# Nanobody variants against a bacterial alpha/beta hydrolase

An isoleucine on a helix of this bacterial alpha/beta hydrolase sits where the nanobody's CDR1 and CDR2 meet, in a largely hydrophobic site that includes a few polar and acidic residues.

Target sequence: MAFANVNGQKIFYKDSGGRGPAVVLAHGFLMDSSMFDAQVAALSDKFRVVTWDERGFGQTEYDGKPFTYWDSANDCLALMTHLGIDSAVVGGMSQGGFLSLRAALTAPERVRALVLIDTAADNDGPEILAGYRQMVDTWVTHGPVDDLVNIIANIIIADERENPKWIAKWKARPKEAMVHPSGCLLERDDISARLGEIACPAIIIHGTNDTAISAERAEALRKGLRNAGDIVWVQGAAHAANLTHPHAVNPPLRAFLERVA

Starting nanobody: DVQLVESGGGLVQPGGSLRLSCAASGFISSILIMGWFRQAPGKEREFIGAIFWSSGLPFYAVSEKGRFTISRDNSKNTLYLQMNSLRPEDTAVYYCAAITPGSKFGFLFNYWGQGTLVTVSS

Computed backbone of the complex, before any changes:
Amino acid sequence: MAFANVNGQKIFYKDSGGRGPAVVLAHGFLMDSSMFDAQVAALSDKFRVVTWDERGFGQTEYDGKPFTYWDSANDCLALMTHLGIDSAVVGGMSQGGFLSLRAALTAPERVRALVLIDTAADNDGPEILAGYRQMVDTWVTHGPVDDLVNIIANIIIADERENPKWIAKWKARPKEAMVHPSGCLLERDDISARLGEIACPAIIIHGTNDTAISAERAEALRKGLRNAGDIVWVQGAAHAANLTHPHAVNPPLRAFLERVA
Amino acid sequence: DVQLVESGGGLVQPGGSLRLSCAASGFISSILIMGWFRQAPGKEREFIGAIFWSSGLPFYAVSEKGRFTISRDNSKNTLYLQMNSLRPEDTAVYYCAAITPGSKFGFLFNYWGQGTLVTVSS
Repeated sequence: MAFANVNGQKIFYKDSGGRGPAVVLAHGFLMDSSMFDAQVAALSDKFRVVTWDERGFGQTEYDGKPFTYWDSANDCLALMTHLGIDSAVVGGMSQGGFLSLRAALTAPERVRALVLIDTAADNDGPEILAGYRQMVDTWVTHGPVDDLVNIIANIIIADERENPKWIAKWKARPKEAMVHPSGCLLERDDISARLGEIACPAIIIHGTNDTAISAERAEALRKGLRNAGDIVWVQGAAHAANLTHPHAVNPPLRAFLERVA
Repeated sequence: DVQLVESGGGLVQPGGSLRLSCAASGFISSILIMGWFRQAPGKEREFIGAIFWSSGLPFYAVSEKGRFTISRDNSKNTLYLQMNSLRPEDTAVYYCAAITPGSKFGFLFNYWGQGTLVTVSS
């Protein structure tokens, strides 16, 4: 557990260490590096697993300014340089996948393979984005009130044991901390047309009950990538499949990593 | 399986007031949020505001100027829209909508009423 001063930000990270191939994992919106604890436990015997907190989340102390997932991709790459990692398997859940795809576009020689969990390359349409903006307004105006956070937790996580733990984390932060991370999320560019530029192998893992990113968008991601296998569908999982269904996620993930790393 | 029925629309003069009602029936225990939309002739459907059903906390579209108030009567399973200082540009079909579990991420409403017409004209 440490901090890296990179790109003008104080990035919190965890590093399992060891001499194995590096795997760098980025969390989803409103989550933090702890969402990967089950993956770290399952992989650290053979892989160097690095998890980190993105700008506006967890223990990262960012500059409080607007940013994009291109900035977050550069944070990931800079963290790798700080840790002496020339190339790694890079991946994440949802927004962690957004930035991982951008890292592969930015520095393909640094990204050996991609791990893409409950994620996509496109953005939502105008009606859905308008609904998200109302959610952000509600959060910034009234805070993470119970009605709102229970709705969000059931979309992202949908697990009665996990939901309260994450809701407590959200309530512990200033409500205004939502502003720039949500701007990053809602205003992200659509990189679907650039997926063909990514040559490295990819694994796509997706919950069958994910209502935040539809099955069709996961298929579009697979079809756009040059070297993605069949989607690993996680039966019954919502948007955070690696958190709620590690027994279904960890075996195919490990098999993929043993092939590509 | 939620049914939503709007009522209270009609003709009103500029500067007047009108209260719309939306009665909910069916699996009403599943309702998380209820809200109001409107659609003027030739225009896209516009969000007005909504209410968290359990707490009664209302929230409004950024463009809302404070002329409209959303409330609910939990005992009657009824949502209200109080419209004051009405103007001709408020002429629209007003829709009640609800969010239940299983909706898409965000505030995407998955049940809709048939609408009630409000005409603001002298």

Numbering is sequential along each chain rather than by an antibody scheme. The isoleucine is target I151, initially touched by binder L32, I33 and F52. All structures and changes in binding described here are computed, not measured.

## Design 1: G106P

G106P replaces a CDR3 glycine that only grazes target Y132 and I155. The edit is predicted to be favorable for binding and is kept. Proline rests against I155, and its ring may also steady the loop.

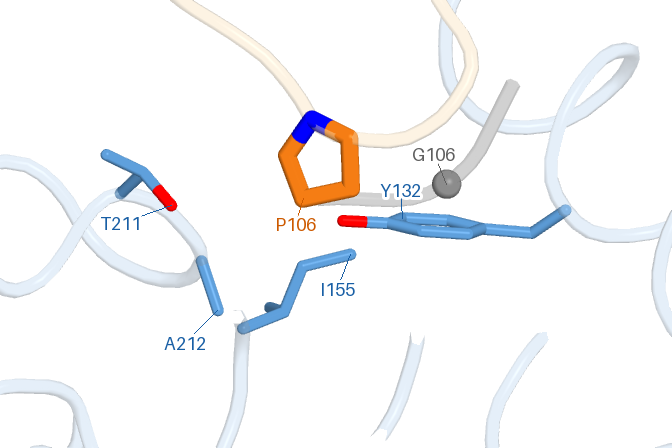
G106P, with the old residue in gray, the new one in orange and target Y132, I155, T211 and A212 in blue. Here and below, any dashes link polar atoms that lie close in one sampled model; the description keeps to bonds found in a majority of the models.

## Design 2: L32N and S54R

L32N changes a CDR1 leucine lying against target I151, and S54R a CDR2 serine that now just brushes target D147. Swapped into the best design so far, the pair greatly impairs predicted binding and is dropped. Both new residues make much the same contacts as the old, so contacts alone do not explain the loss.

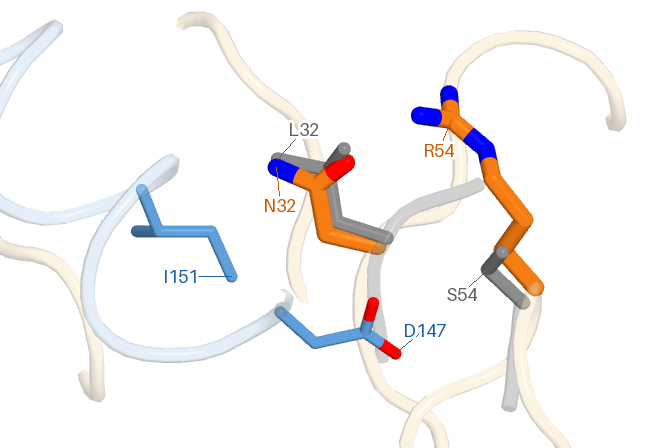
L32N and S54R beside target D147 and I151.

## Design 3: F107V

F107V shrinks a CDR3 side chain seated on target G131, M135 and L148. Were the binder to take on this edit, the expected result would be a large loss of binding, so F107 stays. The variant cannot be placed reliably on the target. Valine is probably too short to fill the ring's space.

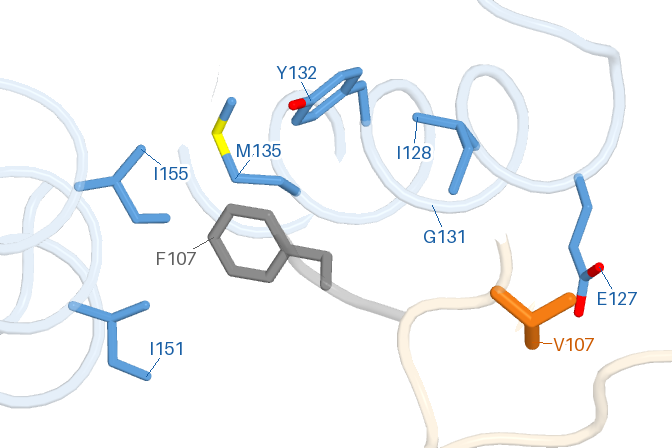
F107V laid onto the earlier design's pose, near target G131, Y132, M135 and I151.

## Design 4: L108W

L108W enlarges the CDR3 leucine that touches target E127. When introduced into this binder, it severely impairs modelled binding, and leucine is retained. No dependable bound structure emerges, but the indole may be too bulky to fit beside this helix.

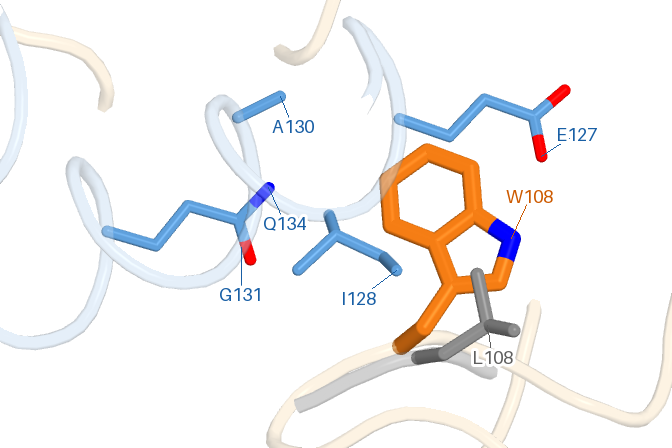
L108W with target E127, I128, G131 and Q134.

## Design 5: I33M

I33M alters a CDR1 residue packed against target I151. Predicted binding worsens, and the edit is set aside. Methionine only skims I151, suggesting that the branched, less flexible isoleucine fits this surface better.

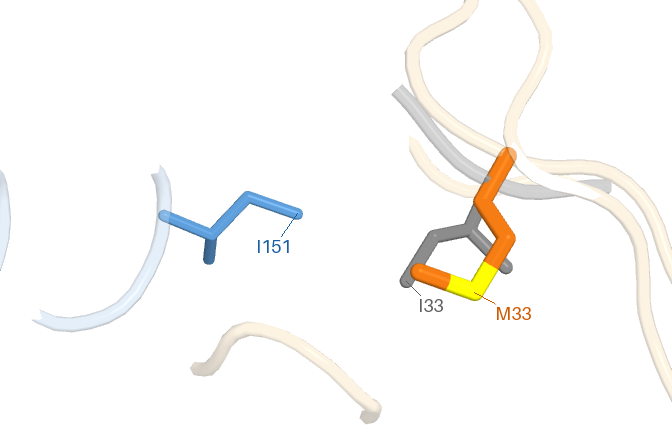
I33M next to target I151.

## Design 6: S54G and P106A

S54G removes the CDR2 side chain that brushes target D147, while P106A replaces the CDR3 proline on target I155. The variant is predicted to be a badly compromised binder and is not carried forward. Its placement is too uncertain to assign contacts. Both edits could loosen their loops, though neither can be singled out.

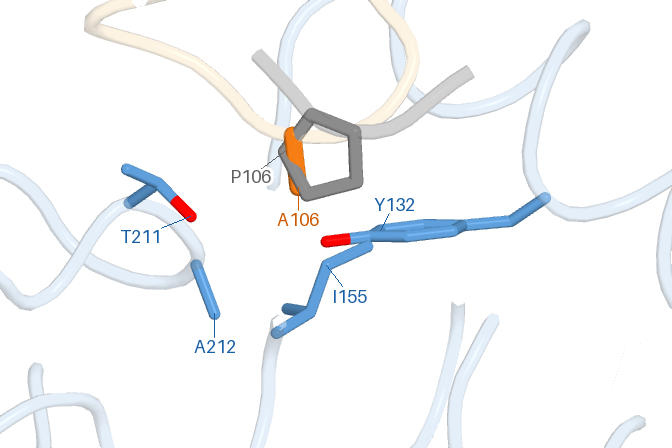
P106A with target Y132, I155, T211 and A212.

## Design 7: I28T and F109Y

I28T in CDR1 and F109Y in CDR3 change residues with no consistent target contact. Together they are computed to be favorable for binding, and both join G106P. T28 still makes no lasting contact, whereas Y109 forms a hydrogen bond with target Q134. The added hydroxyl is a plausible source of the gain, but T28 may contribute indirectly.

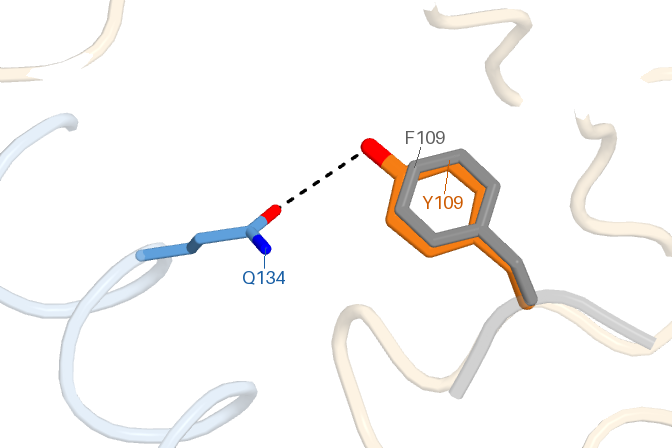
F109Y beside target Q134.

## Design 8: F105Y and P106A

In CDR3, F105Y adds a hydroxyl to a ring now lying on target I128 and A212, and P106A replaces the proline now against target Y132 and I155. Swapped into the best design so far, the pair boosts predicted binding and is carried forward.

Y105 touches target I128 and S214. A106 keeps the proline's contacts and adds a hydrogen bond between its backbone and that of target T211. Binder F107 trades target L148 for Y132 and I152, and binder Y109 loses its bond to Q134. The loop seems to settle into a better fit. Since P106A also appears in design 6, its value apparently depends on the surrounding sequence, or is outweighed there by S54G.

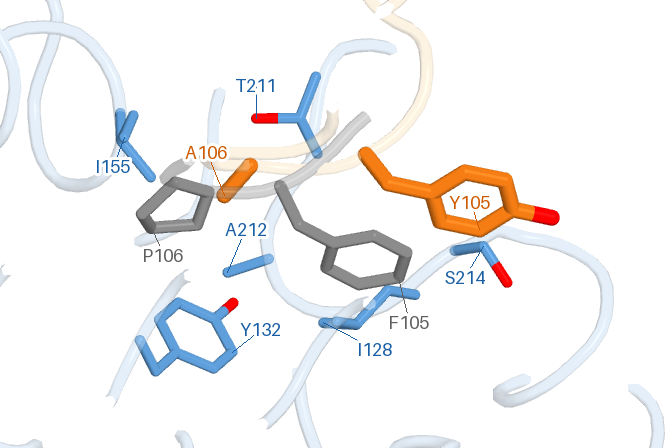
F105Y and P106A, with the old binder laid onto the new pose, near target I128, Y132, I155, T211 and S214.

## Design 9: L32N and I99T

L32N makes the CDR1 contact with target I151 polar, and I99T changes a CDR3 residue without a stable target contact. Were the binder to adopt both, predicted binding would fall sharply, so neither is kept. N32 still touches I151 and binder F107 regains target L148, but binder A106 loses target Y132 and the T211 bond. I99 may support the shape of CDR3, or asparagine may suit I151 poorly.

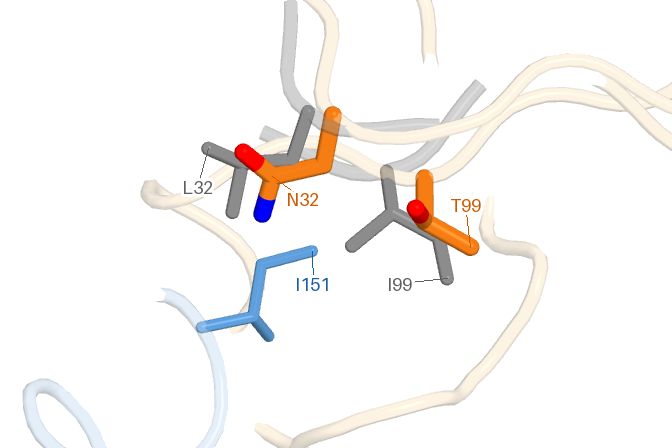
L32N and I99T, shown with target I151.

## Design 10: I33Y and K104Y

I33Y replaces the CDR1 isoleucine now on target M135 and I151, and K104Y a CDR3 lysine that grazes target T211 and E216. When introduced together, they strongly impair computed binding and are discarded.

Y33 keeps only I151, and Y104 lightly touches target T211 and A212. Binder F59 and Y109 gain contact with target Q134, including a hydrogen bond from Y109, but binder A106 loses its T211 bond. The bulky rings may shift the loops at a cost the new contacts cannot repay.

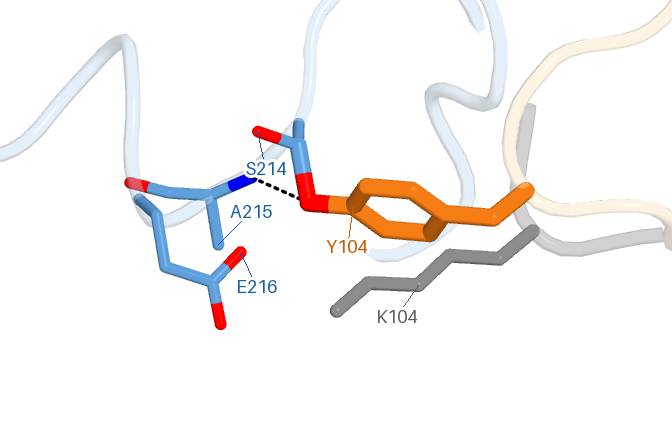
K104Y near target S214, A215 and E216.

## Design 11: F59L

F59L removes a CDR2 ring resting on target M135. Modelled binding worsens, so F59 remains. Leucine contacts target T138 instead, probably giving up a favorable pairing of aromatic ring and methionine.

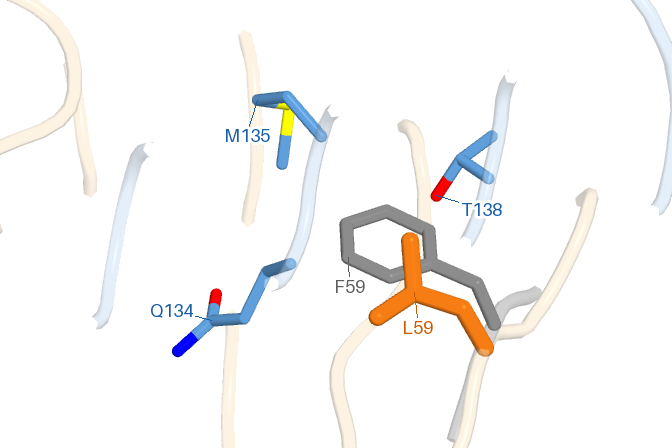
F59L with target Q134, M135 and T138.

## Design 12: L32N and I33P

L32N and I33P change CDR1 neighbors that both touch target I151, with I33 also reaching target M135. The variant is predicted to be a compromised binder and is not kept. N32 stays on I151, and both it and binder S54 form hydrogen bonds with target D147. However, P33 leaves M135 and scarcely reaches I151, and binder F107 loses target I152. The polar gains seem not to offset the lost packing.

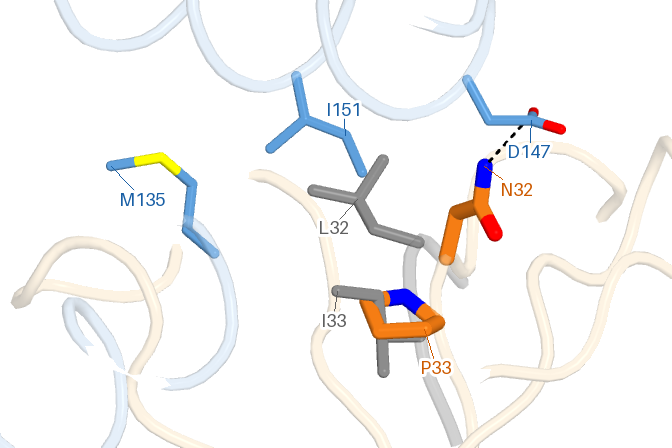
L32N and I33P beside target M135, D147 and I151.

## Design 13: F52E

F52E puts an acid in place of the CDR2 ring covering target T138, D147, L148 and I151. The edit is predicted to be highly unfavorable for binding and is dropped. No trustworthy binding geometry results. Glutamate likely sacrifices hydrophobic contact while bringing a like charge close to D147.

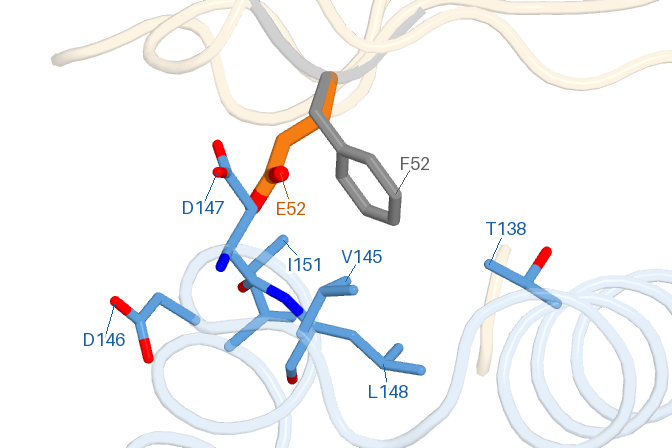
F52E laid onto the earlier design's pose, near target T138, D147, L148 and I151.

## Design 14: F52W and F59T

In CDR2, F52W enlarges the ring on target T138, D147, L148 and I151, while F59T removes the ring on target M135. Swapped into the best design so far, the pair greatly impairs predicted binding and is not retained.

W52 exchanges target D147 for Q134 and hydrogen bonds to T138, while T59 lies on target D137 and T138. The binder's P58 backbone bonds to target H142. Binder A106 gains packing against target T211 but loses Y132, and binder I33 loses I151. The larger ring may displace its neighbors, although the missing F59 ring could also be responsible.

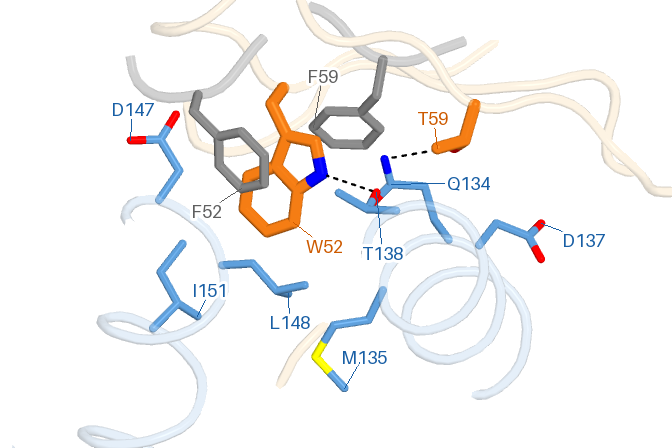
F52W and F59T with target Q134, M135, D137, T138, L148 and I151.

## The resulting nanobody

Design 8 is the best overall. It differs from the start by I28T, F105Y, G106A and F109Y, and is predicted to bind far better, with a confidently modelled interface.

Final sequence: DVQLVESGGGLVQPGGSLRLSCAASGFTSSILIMGWFRQAPGKEREFIGAIFWSSGLPFYAVSEKGRFTISRDNSKNTLYLQMNSLRPEDTAVYYCAAITPGSKYAFLYNYWGQGTLVTVSS

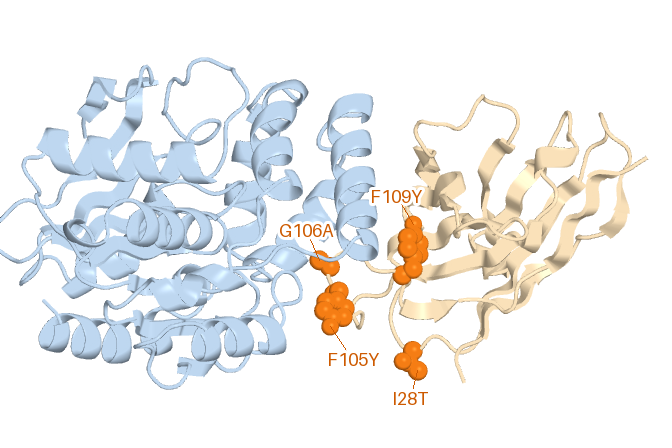
The final complex, with the target in pale blue, the binder in pale orange and side chains that differ from the start as orange spheres.

## What this target wants from a binder

The predictions favor closely fitted hydrophobic side chains over the target's helices. Phenylalanine suits binder position 52, on target L148 and I151, position 59, on M135, and position 107, among G131, Y132, M135, I151, I152 and I155. Aliphatic residues suit the flanks, with binder L32 and I33 on target I151 and binder L108 on target E127 and I128.

In CDR3, they favor Y105 paired with A106, whose backbone bonds to target T211, and Y109, tested only together with T28. In CDR2, S55 supplies a hydrogen bond to target D147.

They disfavor smaller side chains at binder positions 59 and 107, an acid at 52, tryptophan at 108 and methionine at 33. Every design that replaces L32 or S54 also fares worse, though always with a second edit. Extra hydrogen bonds are not predicted to rescue the designs that disturb the hydrophobic fit.